# Side-chain requirements of a nanobody against a Devosia DUF6455 protein

The site on this DUF6455 domain-containing protein from Devosia poses a problem of mixed chemistry. Its helices place hydrophobic side chains beside charged ones, so a binder has to cover nonpolar surface while accommodating groups that prefer water. All structures and binding outcomes described here came from computational prediction, not measurement.

Target sequence: MSFIGSMFARTDRMFDMAVAMNRDLSAHVPGSIYAAQELRGAVNRCMFCTNANECANLVKTEVHLTSAPEYCRNREFLQRLPTL

Starting nanobody sequence: QVQLQESGGGLVQPGGSLRLSCAASGLTLSTNRMGWFRQAPGKEREFVAMISLILGITDYADSVKGRFTISRDNGKNTVYLQMDSLKPEDTAVYYCAAPRWASDDVEVSEDYDSWGQGTQVTVSS

Backbone model:
Amino acid sequence: MSFIGSMFARTDRMFDMAVAMNRDLSAHVPGSIYAAQELRGAVNRCMFCTNANECANLVKTEVHLTSAPEYCRNREFLQRLPTL
Amino acid sequence: QVQLQESGGGLVQPGGSLRLSCAASGLTLSTNRMGWFRQAPGKEREFVAMISLILGITDYADSVKGRFTISRDNGKNTVYLQMDSLKPEDTAVYYCAAPRWASDDVEVSEDYDSWGQGTQVTVSS
């Protein structure tokens, strides 16, 4: 899988995690330069994550999470998103 | 229950152009990207292009890179595939697709669970 393909897959995991936590990631659809920079930073943190398998397995088995796992480098970002 | 409907296929000469459209309805908060696949007679569906609905980034199969352009409208309900410099080997049924939950490989058809009916593209001399 290419680097760009990996970026898509990692973004999918972040999005899956937000949905599992009942959080609205679409509130960061770029409408300001700050929101775009936050989203790019979050994607970059996922690109270099060493827990991708644990993350994928978690979202496949758990559809209701109260918080992000401690290994998630986007834990703070995800937990401050608006709830749905 | 994402519903997808392709249009814009047809018959064109080599070197010609077509623009495919994919109208999407029922998009959910879990739908973060859309892709195009194609299937030639006797072959498996193959990846063509995809676009992130949130990031706006795109990716292409090597065989179409530089000739095809995926894009979306401002309303985010329609995805386009502009196909330029068409070749006979581009002849196929083209499908738009949306990914399944927790997909692992974004370039394989098995990671998509929502598909349109397909639109025929024929490039003949």

Residues were numbered sequentially along each chain, without an antibody numbering scheme. Initially, the nanobody's CDR2 loop covered target Phe8 and nearby hydrophobic residues, CDR1 met target Asp12, and CDR3 reached target Arg13, Asp16 and Lys60. Each candidate carried mutations in the nanobody and was compared with the reference, the best design up to that point.

## 1. Position 106

Mutating valine 106 to leucine gave a candidate that underperformed in silico. This CDR3 valine had packed against target Gly5, Phe8 and Ala9. The leucine variant could not be placed reliably, leaving the cause unresolved.

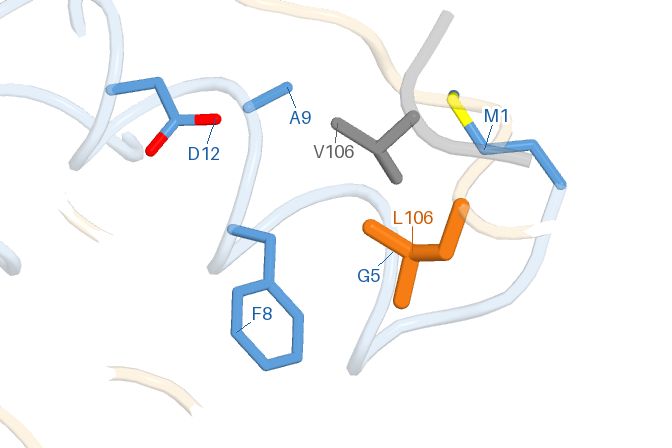
Valine 106 to leucine near target Gly5, Phe8 and Ala9, with the old side chain gray, the new one orange and target residues blue. In every panel, a dashed line is a polar contact in that particular model; the text counts only contacts that most of the models share.

## 2. Position 58

Threonine 58 to glutamine, in CDR2, was predicted to strengthen binding, and the candidate became the reference. Both side chains only grazed target Ile4 and Phe8. Target Thr11 exchanged contact with binder Leu55 for binder Asn32, but the contacts offered no clear explanation.

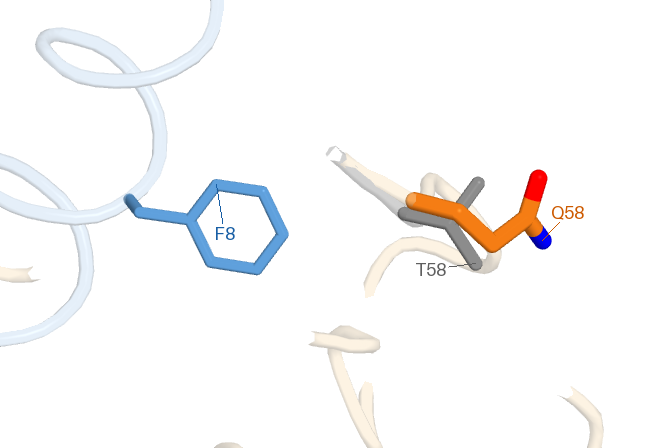
Threonine 58 to glutamine, with target Phe8.

## 3. Positions 33, 50 and 101

A candidate combining arginine 33 to threonine, methionine 50 to valine and tryptophan 101 to leucine outperformed the reference in silico and replaced it. In CDR1, Thr33 hydrogen-bonded to target Asp12, where arginine had formed a salt bridge and also touched target Phe8. Val50 in CDR2 still packed on that phenylalanine.

In CDR3, Leu101 lay against target Asp16, Val59 and Lys60, giving up tryptophan's contacts with target Val19 and Ala20 and its hydrogen bond to the Val59 backbone. Smaller side chains may have let CDR2 settle, since binder Ile54 and Leu55 gained hydrophobic contacts, but no single mutation could be credited.

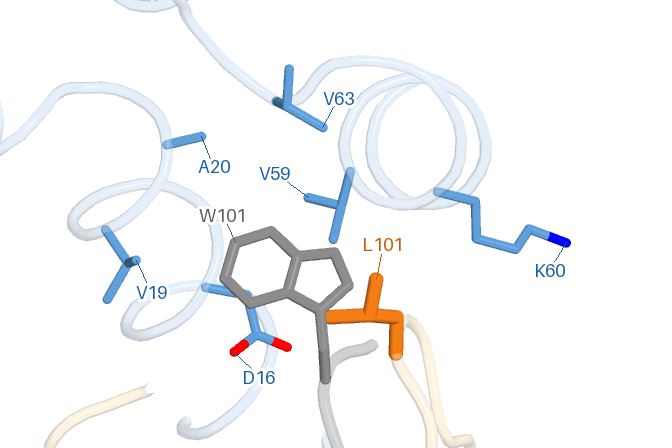
Tryptophan 101 to leucine, with target Asp16, Val19, Ala20, Val59 and Lys60.

## 4. Positions 32, 55 and 57

Together, asparagine 32 to histidine, leucine 55 to alanine and isoleucine 57 to glycine were predicted to weaken binding. His32 in CDR1 lacked asparagine's hydrogen bond to target Asp12. In CDR2, Ala55 lost target Met7, Thr11 and Val43, and Gly57 scarcely reached target Phe8. Both polar and hydrophobic losses could have contributed.

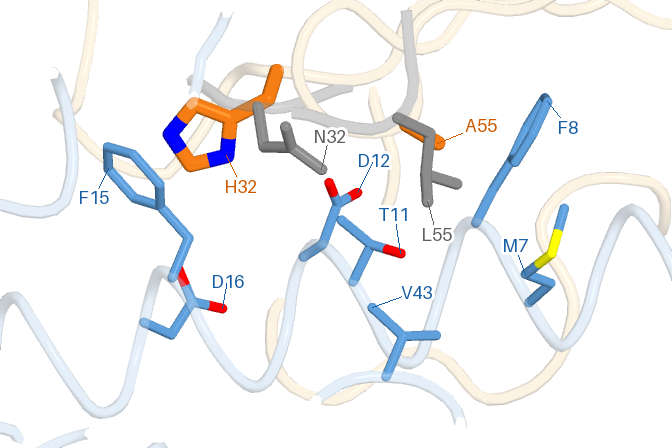
Asparagine 32 to histidine and leucine 55 to alanine, with target Met7, Phe8, Thr11, Asp12 and Val43.

## 5. Position 57

With isoleucine 57 changed to tryptophan, the candidate was expected to be a weaker binder. The indole kept contact with target Phe8 and reached Val43, but binder Ile54 lost target Thr11, Leu25 and Ser26. The added bulk may have displaced neighboring CDR2 packing.

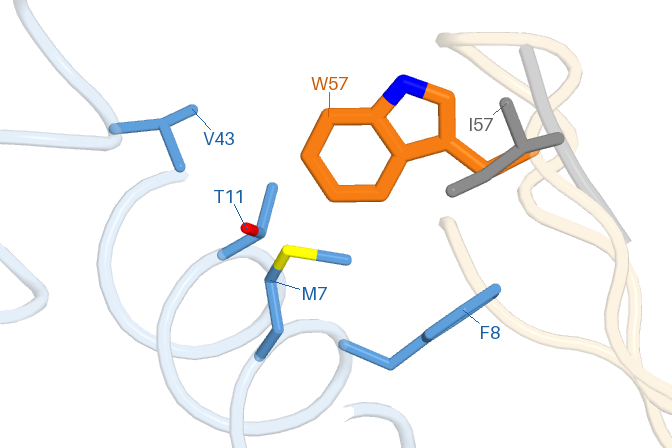
Isoleucine 57 to tryptophan, with target Phe8 and Val43.

## 6. Position 104

Aspartate 104 to asparagine left predicted binding essentially unchanged, and was not retained. A CDR3 salt bridge to target Arg13 became a hydrogen bond, suggesting that a neutral polar partner sufficed.

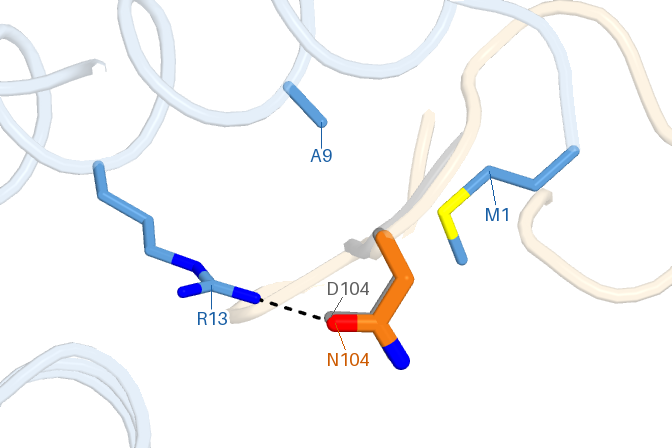
Aspartate 104 to asparagine, with target Arg13.

## 7. Position 50

Valine 50 to aspartate was predicted to weaken binding greatly. Valine had packed on target Phe8, whereas the variant yielded no trustworthy pose. Stripping water from a carboxylate beside a nonpolar ring would plausibly be costly.

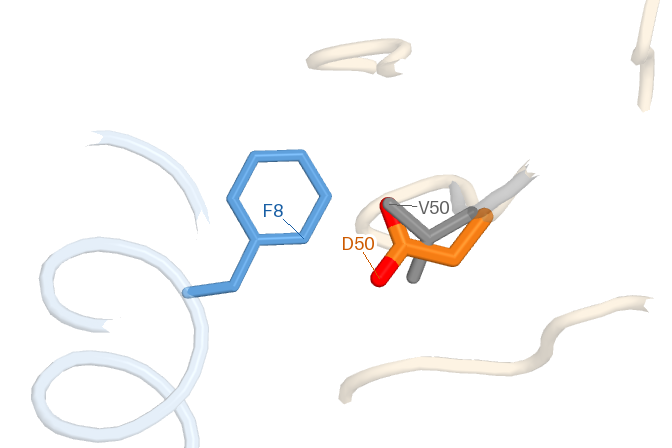
Valine 50 to aspartate beside target Phe8, with the variant overlaid on the earlier design's pose.

## 8. Position 33

The candidate carrying threonine 33 to isoleucine underperformed in silico. Isoleucine packed against target Phe8 and Asp12 but could not supply threonine's hydrogen bond to the latter. Nonpolar contact was apparently a poor substitute beside a carboxylate.

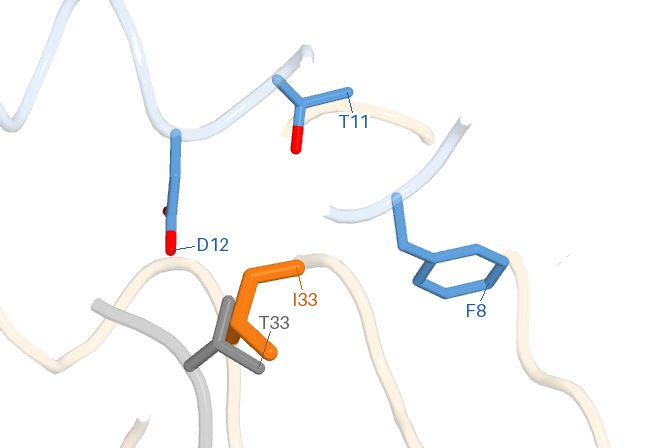
Threonine 33 to isoleucine, with target Phe8, Thr11 and Asp12.

## 9. Position 107

Glutamate 107 to tyrosine produced what was expected to be a stronger binder, which became the reference. This CDR3 residue lost its hydrogen bond to target Ser2 but stayed against target Gly5, while the backbone of binder Ala102 regained a hydrogen bond to target Asp16. A flat, uncharged ring may suit the helix surface that glycine leaves exposed.

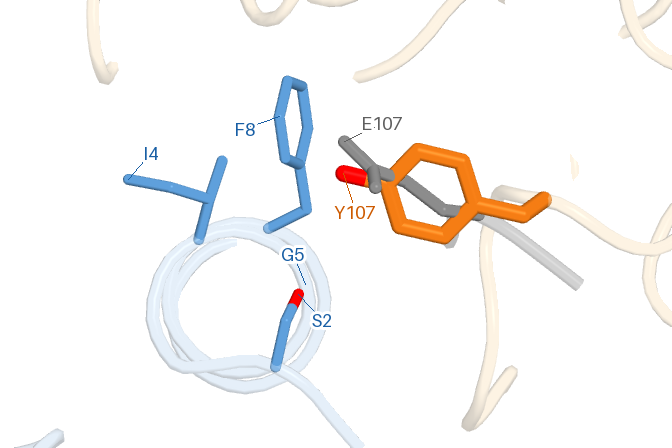
Glutamate 107 to tyrosine, with target Ser2, Ile4, Gly5 and Phe8.

## 10. Position 33

Changing threonine 33 to tryptophan made the candidate underperform by a wide margin in silico. The ring contacted target Phe8, Ala9 and Asp12, but the hydrogen bond to Asp12 vanished, and binder Ile54 and Leu55 lost some packing. Bulk probably compounded the polar loss seen with isoleucine.

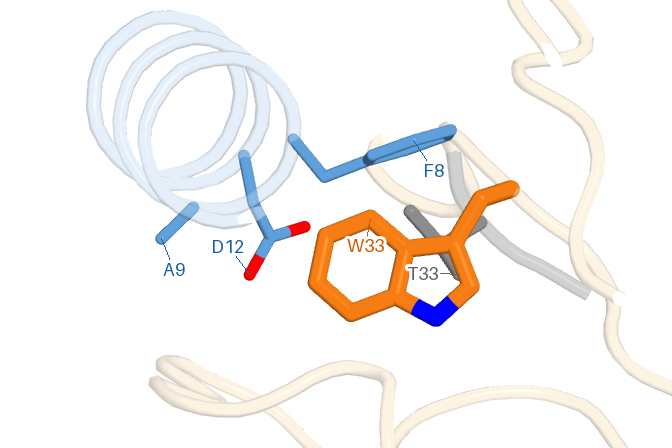
Threonine 33 to tryptophan, with target Phe8, Ala9 and Asp12.

## 11. Position 103

Serine 103 to alanine performed on a par with the reference in silico and was not adopted. This CDR3 position hydrogen-bonded to target Arg13 through the backbone in both designs, so the hydroxyl appeared dispensable.

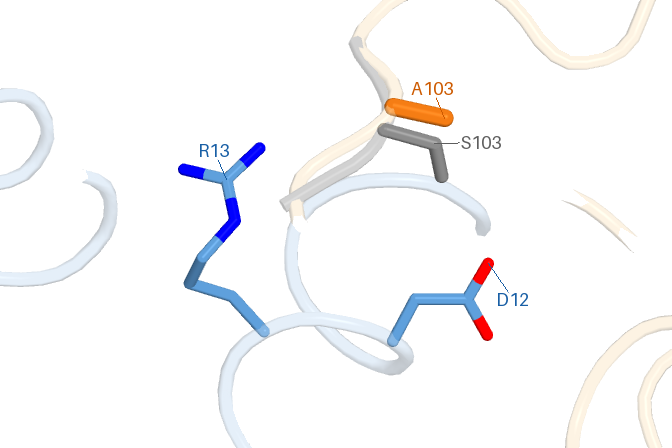
Serine 103 to alanine, with target Asp12 and Arg13.

## 12. Position 102

Alanine 102 to glycine made little difference to predicted binding, and the reference stood. Alanine had formed backbone hydrogen bonds with target Arg13 and Asp16 and packed on target Ala56 and Lys60, all of which glycine merely brushed. Binder Leu101 regained target Lys60, but the contacts did not readily explain the tolerance.

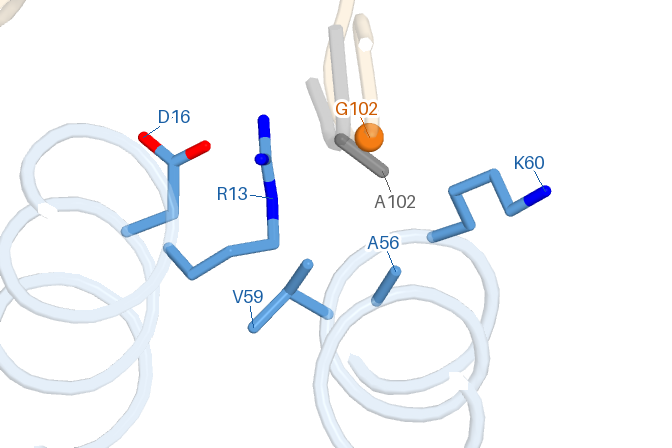
Alanine 102 to glycine, with target Arg13, Asp16, Ala56 and Lys60.

## 13. Positions 32, 52 and 54

The candidate with asparagine 32 to aspartate, serine 52 to threonine and isoleucine 54 to phenylalanine was expected to be a far weaker binder. Asp32 brought negative charge near target Asp12, though a backbone hydrogen bond linked them. Thr52, like serine, packed on target Phe8. Phe54 kept target Phe15 and Leu39 and formed a backbone hydrogen bond with target Arg40, but lost Thr11 and Leu25. The mutations' individual effects could not be separated here.

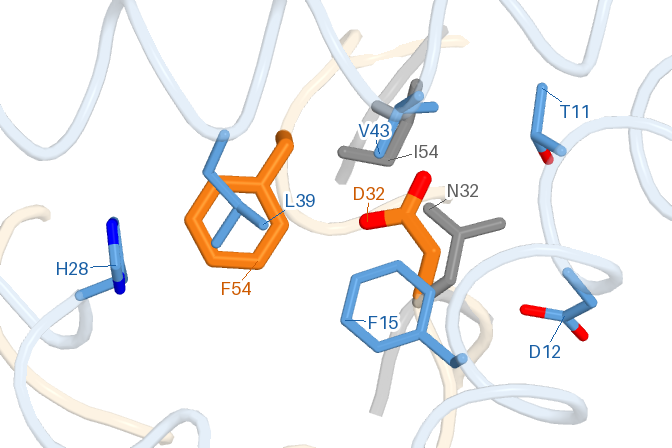
Isoleucine 54 to phenylalanine and asparagine 32 to aspartate near target Asp12, Phe15 and Leu39, with the old binder overlaid on the new pose.

## 14. Position 32

Asparagine 32 to tyrosine was predicted to weaken binding. Contact with target Phe15 survived, but the hydrogen bond to target Asp12 did not, pointing to a preference for the compact amide.

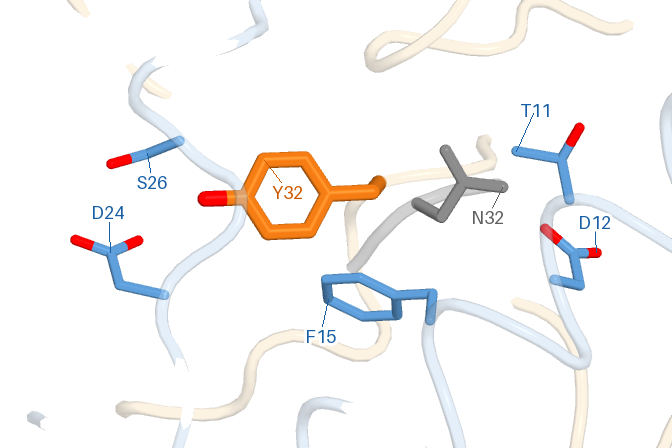
Asparagine 32 to tyrosine, with target Thr11, Asp12 and Phe15.

## 15. Position 32

On its own, asparagine 32 to aspartate underperformed severely in silico. Aspartate still touched target Phe15 but lost the hydrogen bond to target Asp12. Because the two side chains are similar in shape, replacing a donor with a repelling charge was the likely cause. This mutation could have accounted for much of the decline in candidate 13.

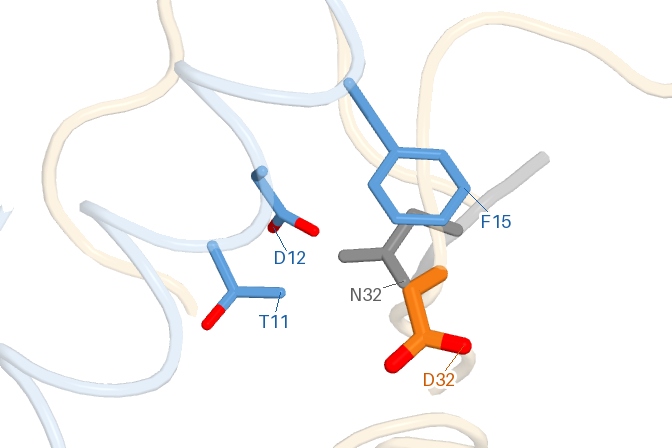
Asparagine 32 to aspartate, with target Thr11, Asp12 and Phe15.

## 16. Position 101

For leucine 101 to phenylalanine, the prediction was much weaker binding. Leucine had rested on target Asp16, whereas the ring lay against target Val59 and Lys60, and binder Ala102 lost its packing on target Ala56 and Lys60. The rigid ring may have shifted CDR3, although the larger tryptophan had been accommodated in earlier designs.

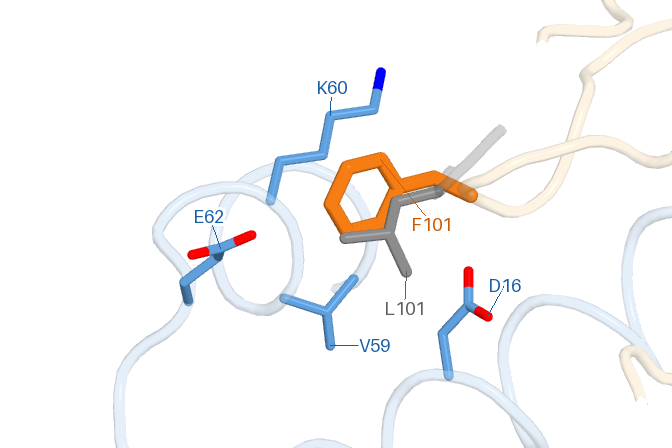
Leucine 101 to phenylalanine, with target Asp16, Val59 and Lys60.

## 17. Positions 54, 102 and 106

Combining isoleucine 54 to leucine, alanine 102 to glycine and valine 106 to leucine left the candidate level with the reference in silico, and none was kept. Leu54 preserved packing on target Thr11, Phe15, Leu25 and Leu39, and Gly102 again made only glancing contact. Leu106 added target Ala9 to Phe8, so its poor showing in candidate 1 may have depended on the surrounding sequence.

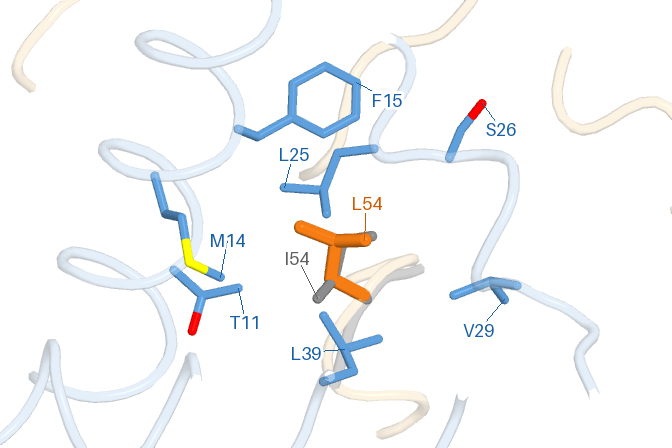
Isoleucine 54 to leucine, with target Thr11, Phe15, Leu25 and Leu39.

## The resulting design

Candidate 9 was the best overall, carrying Thr33, Val50, Gln58, Leu101 and Tyr107. It far outperformed the starting nanobody in silico, although its modelled interface was only moderately confident.

Final nanobody sequence: QVQLQESGGGLVQPGGSLRLSCAASGLTLSTNTMGWFRQAPGKEREFVAVISLILGIQDYADSVKGRFTISRDNGKNTVYLQMDSLKPEDTAVYYCAAPRLASDDVYVSEDYDSWGQGTQVTVSS

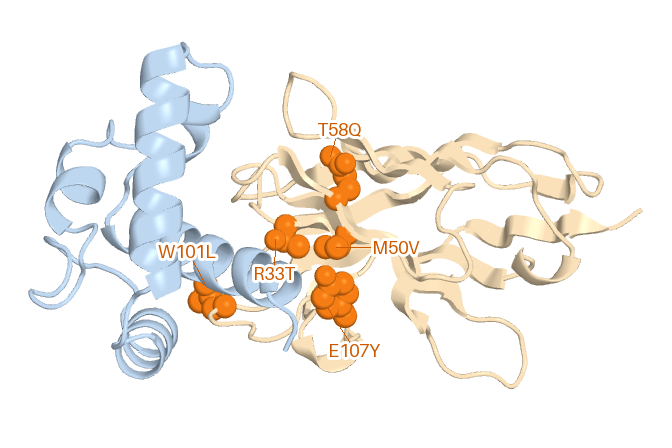
The final complex, with the target pale blue, the binder pale orange and side chains that differ from the start shown as orange spheres.

## What the predictions favored

At target Asp12, the predictions favored compact, neutral hydrogen-bond donors: binder Asn32 and Thr33. Around target Phe8 and the adjoining Met7, Phe15, Leu25, Leu39 and Val43, they favored aliphatic side chains: binder Val50, Ile54, Leu55 and Ile57. In CDR3, they preferred leucine to phenylalanine at 101 and tyrosine to glutamate at 107, while positions 102 to 104 tolerated conservative changes. Glutamine was preferred to threonine at 58, for unclear reasons.

The features to avoid, according to these predictions, were negative charge at binder positions 32 and 50, loss of the hydrogen bonds to target Asp12, and large aromatic rings at binder positions 32, 33 and 57.